# Side-chain swaps in a minibinder against a Burkholderiaceae cysteine dioxygenase

The starting design is a helical minibinder of 91 residues, modelled against cysteine dioxygenase from Burkholderiaceae.

Target sequence, possibly a single domain: MKLQSFNRPMRQNAGTRAALHAPSNDNPALRRLCHDIDAALEAGDASFGAQVRAALTRAIADASLLHAHQRIGDTRRYRRHLLAADPLNRYAIAALVWEPGQASPVHGHRTWCGYAVIDGTLAETLYRWDADTHCAEETRHHPRAAGAVSFVDAGRGAIHQLSNPADAATRAVSIHVYGVSGEHIATHVNDLLAA

Starting binder sequence: MSERQREFERRFRRVLRRLRRALERGGISREELFEFVLEANELAENPALEPSPEQRDRIYALIDAIGRAIVARDGREEALDALRELVDRLL

The two are predicted to dock like this:
């Protein structure tokens, strides 16, 4: 067995394609999350979203999921920390840090996406696209405290904005799994929409 | 209410009643909370059901409250108390 697959104890930076640009994270909680997402993708059935939600819930229950430097934000806009990228280019995982007053654009999704709130509380505003008026109409606004998880499938037309309100007492931290390669996490996830 | 909305409500109330019973027994485990949040997520995202906006708000509130109880450390009893209160309000 042991000669062919097994001489790479950490697997980080092991000649992977450019999709692994972020620092490798030799973190058991993160590895388990990746294994859970891999299993959900390989099963390939109608339970995929529920499996991703379960994987995210399990991951955020582990206090060691993020290192301290992965919880640091930016004063000008929310900060993204790439945590992992699938060597097969099926997904990438990022931590997002939201200082009070920071928000995503209103956006739809080009691919499936799951997220969970690790710390603090995000506000989520949901929208429905109105093809007649060519604008997004707000349908729901609700808080997402630590422990909240969500999943949206590709091409479902789910439109939302995540924010940490300006009057929030603390930053918020969330973890996101996107159905894109790591190279494309900054540029290929969202369809930006006028609100 | 449509038939799909009525079916959603029946299933949602069944989850709520089962969860209330588990909370009343005390000592609910993190594993039990995981099972409930998975079931609620499956219900919320079931393509055969079309919950109303109000029904969606209610089940999302439940999902978030369970998740808070799952991840809580120092505030676990407060999170469970909030979950109990929410379940009663949703029923």

The binder's second helix lies along a target helix, with Phe34 against the target's Thr57 and Arg58, and Asn41 and Glu45 at its Arg53. The third helix reaches the neighbouring strands, where binder Asp57 and Asp64 form salt bridges with target Arg140 and Arg144. Further along, binder Ile70 rests on target Thr57, and binder Val71 on target Ile60, Ala146 and Gly147.

All structures and binding effects here are computed and would need experimental confirmation. Each round makes swaps in the binder and is compared with the baseline, the best design so far.

## Round 1: R56S and D64S

Binder Arg56 has no steady target contact, while Asp64 pairs with target Arg144 and packs on Ala148. Replacing both with serine is a predicted loss for binding. The variant has no reliable placement on the target. Serine is short and uncharged, so losing the salt bridge is a plausible cause, though neither swap is tested alone.

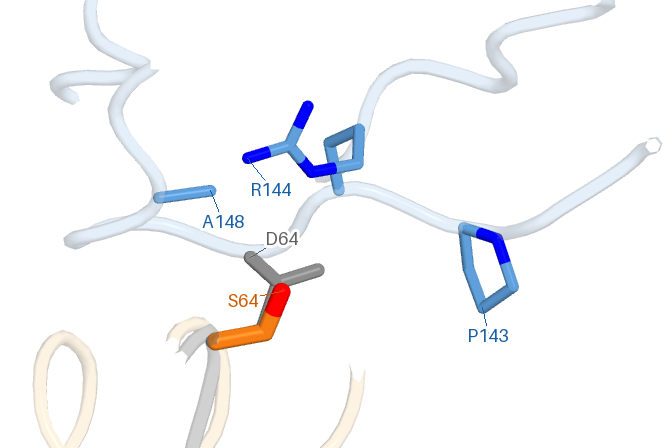
D64S overlaid on the earlier pose near target Pro143, Arg144 and Ala148, with the old side chain gray, the new one orange and target residues blue. Each close-up shows one of several predicted models, with close polar atoms joined by dashes; the description keeps to bonds found in a majority of the models.

## Round 2: E42R and E45V

Binder Glu42 grazes target Ala50, and Glu45 forms a salt bridge with target Arg53. Once E42R and E45V are made, the predicted interaction is undermined. The binding position becomes uncertain. Removing the acids and adding a positive charge probably suits the surroundings of Arg53 poorly.

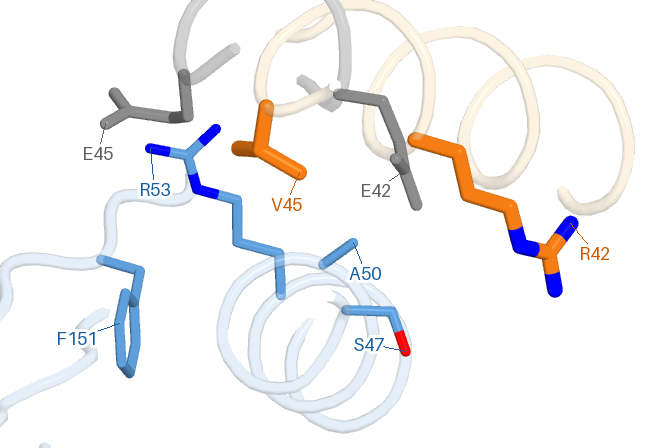
E45V and E42R with target Ser47, Ala50, Arg53 and Phe151.

## Round 3: Y60W and R73E

Binder Tyr60 makes no consistent contact, whereas Arg73 hydrogen-bonds to the backbone of target Ala61. For binding, Y60W with R73E is predicted to be detrimental. No dependable arrangement emerges. Glutamate cannot donate a hydrogen bond as arginine does, and the larger tryptophan may also be hard to accommodate.

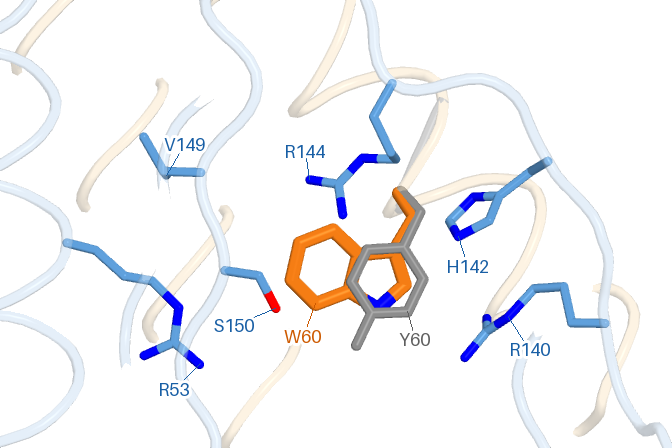
Y60W overlaid on the earlier pose near target Arg53, Arg140, His142 and Arg144.

## Round 4: F34K and N41E

Binder Phe34 packs on target Thr57 and Arg58, and Asn41 lies against target Arg53. The modelled interface after F34K and N41E is plausibly less stable, and the binder's placement is unresolved. Lysine gives up the ring and brings positive charge toward Arg58, which may outweigh any attraction between Glu41 and Arg53.

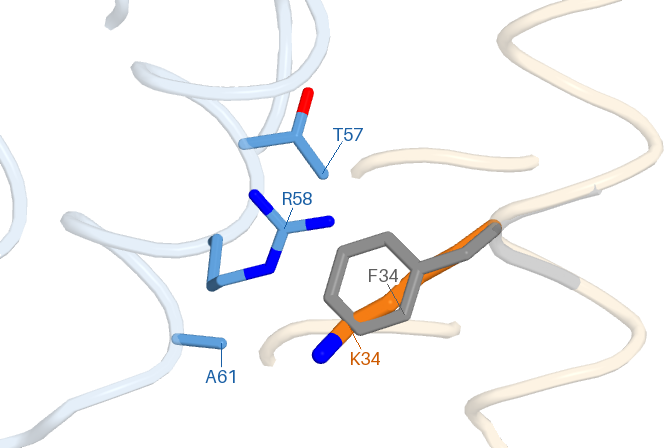
F34K overlaid on the earlier pose beside target Thr57, Arg58 and Ala61.

## Round 5: F34Q and R68L

Binder Phe34 covers target Thr57 and Arg58, while Arg68 rests on target Ala145. Against the target, F34Q with R68L makes for a worse predicted binder. The model settles on no clear docking. Glutamine lacks phenylalanine's flat nonpolar face, and leucine offers no polar group to the nearby backbone, so either could contribute.

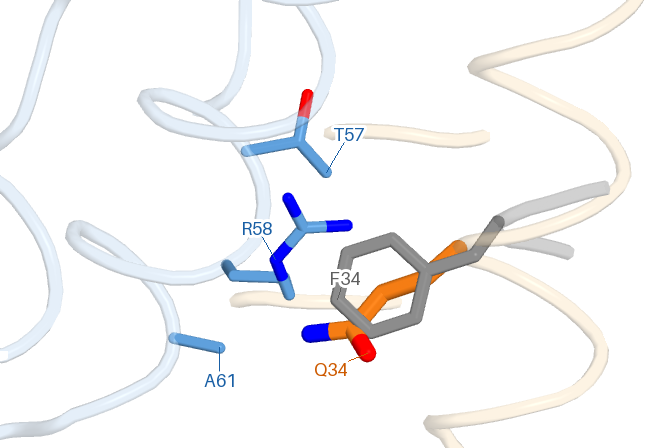
F34Q beside target Thr57, Arg58 and Ala61.

## Round 6: R56D and R68N

Binder Arg56 lacks a steady partner, and Arg68 packs on target Ala145. R56D with R68N is a large predicted gain for binding, and this design becomes the baseline. Asn68 hydrogen-bonds to the backbone of target Ala146, while Asp56 finds no lasting contact. The short amide appears well matched to this turn. Both swaps also reduce positive charge facing an arginine-rich surface, so the credit cannot be divided.

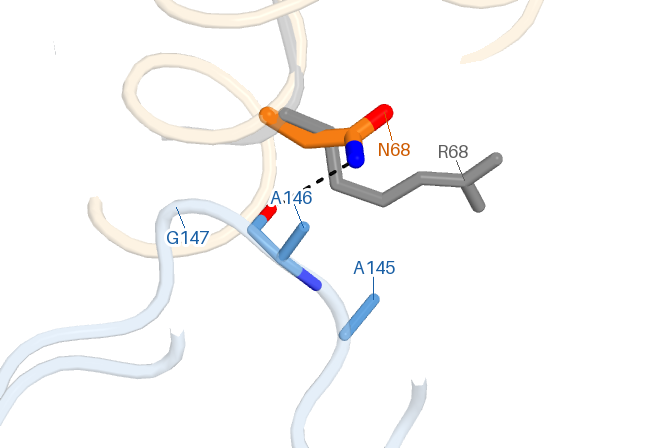
R68N beside target Ala145, Ala146 and Gly147.

## Round 7: N41E and N68A

Binder Asn41 packs on target Arg53, and Asn68 bonds to the target's Ala146 backbone. Once N41E and N68A are made, the predicted interaction is severely undermined. The complex has no trustworthy pose. Alanine cannot supply the side-chain hydrogen bond, a likely cost, although N41E has now appeared in two unfavorable pairs and may share responsibility.

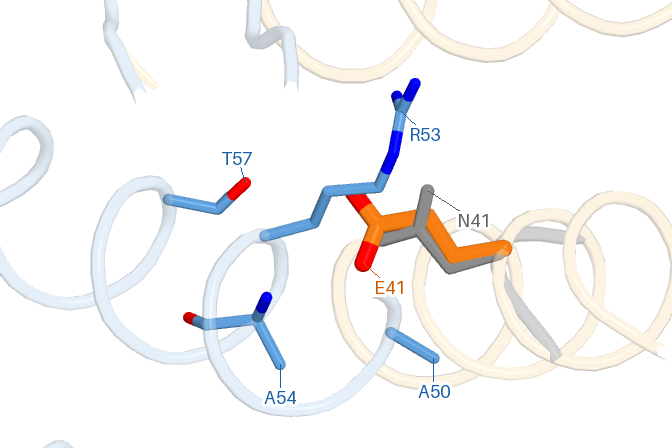
N41E overlaid on the earlier pose near target Ala50, Arg53, Ala54 and Thr57.

## Round 8: L38A and N41Q

In the baseline, binder Leu38 packs on target Ala54 and Asn41 on target Arg53. For binding, L38A with N41Q is predicted to be strongly detrimental. Where the binder sits is left in doubt. Glutamine keeps the amide but extends it, perhaps too far for this spot, while alanine may leave a gap over Ala54.

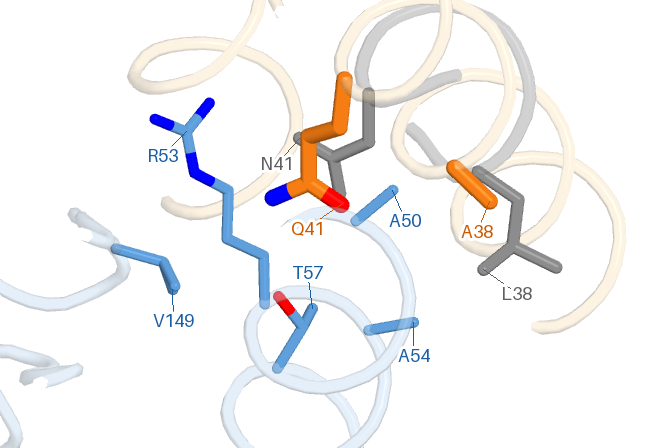
N41Q and L38A with target Ala50, Arg53, Ala54 and Thr57.

## Round 9: F34D and P47V

Binder Phe34 lies on target Thr57 and Arg58, and Pro47, in a loop, brushes target Ala46. The modelled interface after F34D and P47V is plausibly much less stable. No convincing fit is found. Aspartate could attract Arg58 but probably cannot replace the ring's packing, and removing proline may loosen the loop.

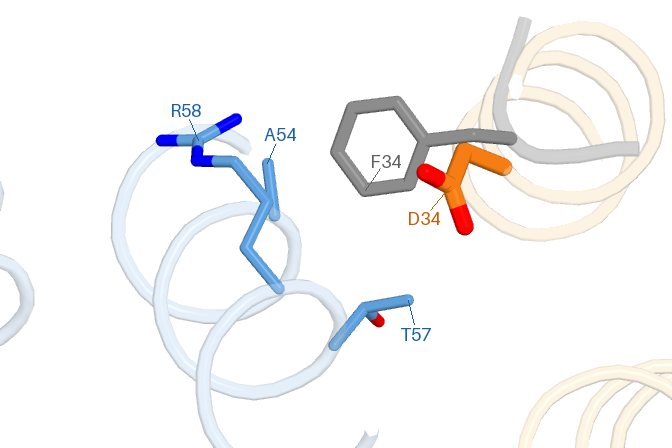
F34D beside target Ala54, Thr57 and Arg58.

## Round 10: L38Y and N68H

Binder Leu38 meets target Ala54, while Asn68 hydrogen-bonds to the target backbone at Ala146. Against the target, L38Y with N68H makes for a worse predicted binder. Yet Tyr38 and His68 keep those contacts, and binder Arg30 gains a hydrogen bond to the backbone of target Ala61. The contacts do not explain the decline.

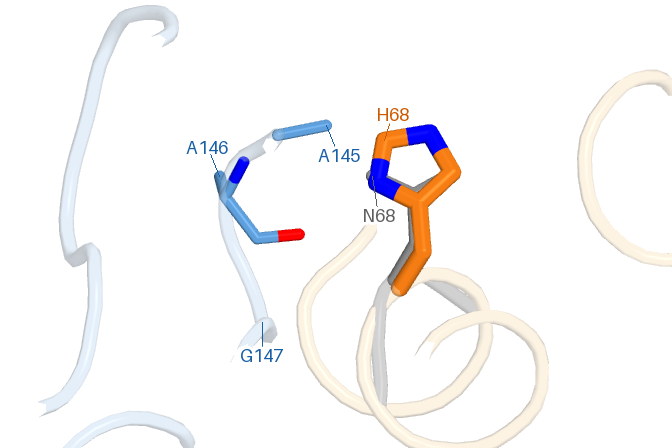
N68H beside target Ala145, Ala146 and Gly147.

## Round 11: E45D and N68R

Binder Glu45 packs on target Ala50 and pairs with Arg53, and Asn68 holds the target's Ala146 backbone. E45D with N68R is a large predicted loss for binding. The variant cannot be positioned with confidence. Aspartate keeps the charge but may fall short of Arg53, while restoring arginine at 68 probably forfeits the compact backbone contact.

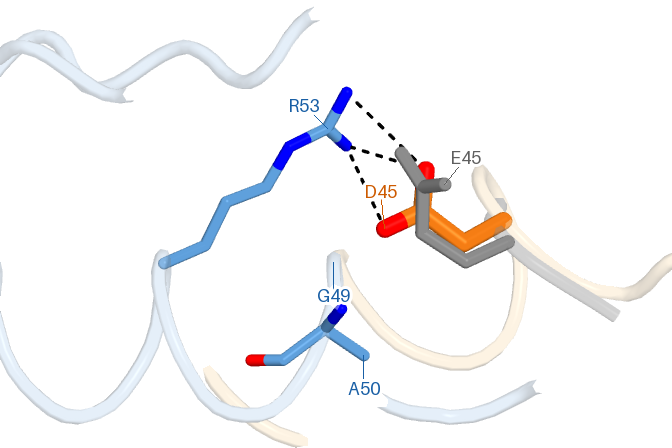
E45D beside target Gly49, Ala50 and Arg53.

## Round 12: F34W and E45L

Binder Phe34 sits against target Thr57 and Arg58, and Glu45 against target Ala50 and Arg53. Once F34W and E45L are made, the predicted interaction is greatly undermined. The docking is again ambiguous. Leucine cannot form the salt bridge, and tryptophan may be too bulky for the space phenylalanine occupies.

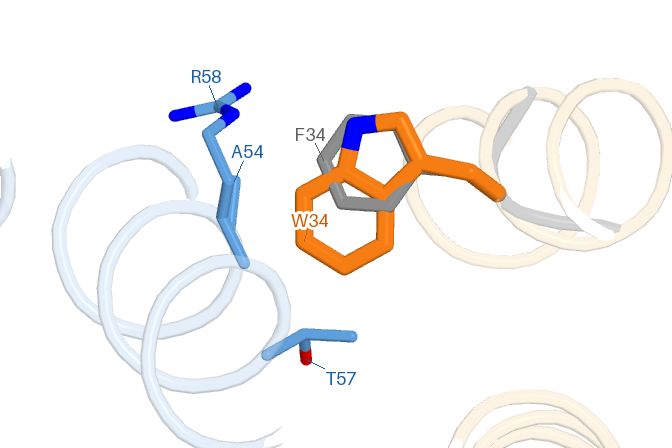
F34W overlaid on the earlier pose beside target Ala54, Thr57 and Arg58.

## Round 13: E42F and Y60R

In the baseline, binder Glu42 has no steady contact and Tyr60 packs on target Arg53. For binding, E42F with Y60R is predicted to be beneficial, and both swaps are carried forward. Phe42 packs on target Ser47 and Ala50, and binder Glu45 gains packing on Arg53. Arg60 lies near the like charges of target Arg53 and Arg140. The new ring covering small side chains plausibly outweighs that repulsion, though neither swap is isolated.

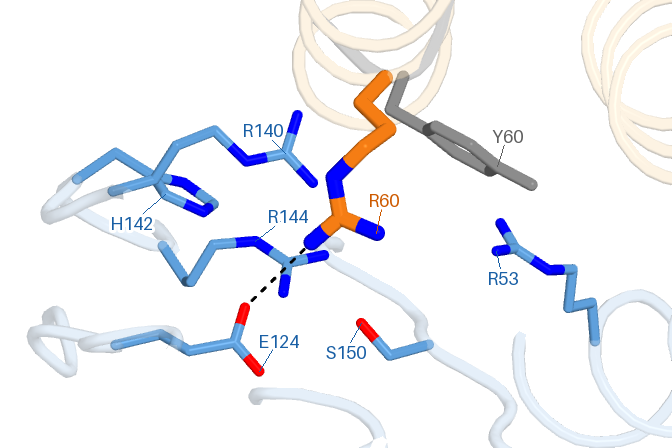
Y60R among target Arg53, Glu124, Arg140, His142 and Arg144.

## Round 14: F34Y and D56M

Binder Phe34 packs on target Thr57 and Arg58, and Asp56 now just reaches target Arg140. The modelled interface after F34Y and D56M is plausibly far less stable. Tyr34 keeps the packing and adds hydrogen bonds to target Arg58 and the Ala54 backbone. Met56 has no steady contact, and binder Glu45 loses its packing on target Arg53. These changes do not readily explain so large a drop, but they show that extra hydrogen bonds need not improve a prediction.

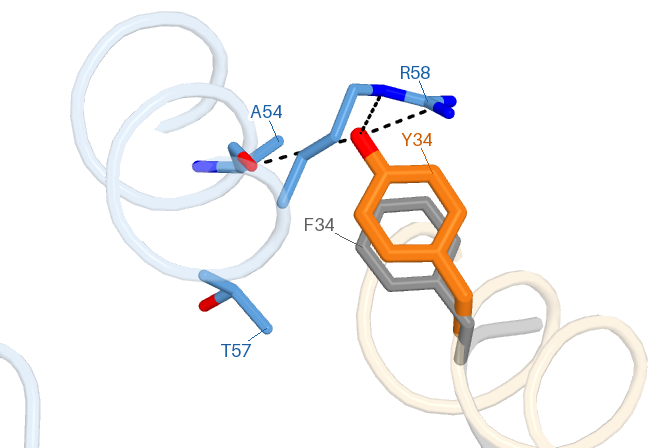
F34Y beside target Ala54, Thr57 and Arg58.

## Round 15: L38D and D56V

Binder Leu38 now only skims target Ala54, and Asp56 is marginally in touch with target Arg140. Against the target, L38D with D56V makes for a better predicted binder, which becomes the baseline. Asp38 forms a salt bridge with target Arg58, while Val56 has no steady partner. Binder Asn41 gains a hydrogen bond to target Arg53, and binder Arg60 bonds to target His142 and is no longer close to Arg53. Trading a marginal nonpolar contact for a charge pair is a likely contributor.

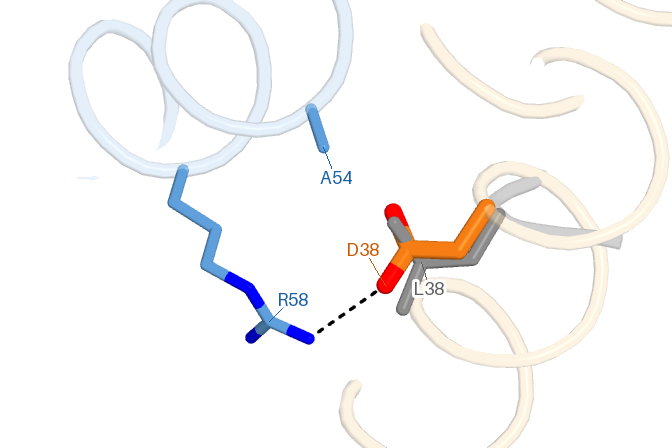
L38D beside target Ala54 and Arg58.

## The best design and what the target favors

The round 15 design is the best overall, with a confidently modelled interface and far better predicted binding than the start. It carries L38D, E42F, R56V, Y60R and R68N.

Final binder sequence: MSERQREFERRFRRVLRRLRRALERGGISREELFEFVDEANFLAENPALEPSPEQVDRIRALIDAIGNAIVARDGREEALDALRELVDRLL

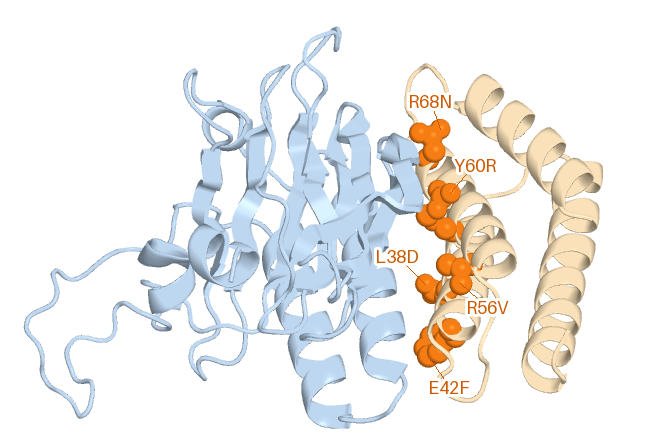
The whole final complex, with the target pale blue, the binder pale orange and side chains that differ from the start as orange spheres.

The predictions favor acids placed to meet the target's arginines: binder Asp38 with Arg58, Glu45 with Arg53, Asp57 with Arg140, and Asp64 with Arg144. Nonpolar side chains cover the surface around these pairs. Binder Phe34 lies on target Thr57, Arg58 and Ala61, and Phe42 on target Ser47 and Ala50. Binder Ile70 and Val71, never varied, pack around target Thr57, Ile60, Ala146 and Gly147.

Short amides are favored at binder positions 41 and 68, hydrogen-bonding to target Arg53 and the Ala146 backbone. Binder Arg60 is accommodated despite nearby target Arg144, perhaps helped by its bond to His142. Position 56 makes no firm contact and shows no clear preference.

The predictions argue against replacing Phe34, even with another aromatic, lengthening Asn41, replacing Asn68, shortening Glu45, or removing the charge at 45 or 64. Because every swap came with a partner, these preferences are inferences from pairs.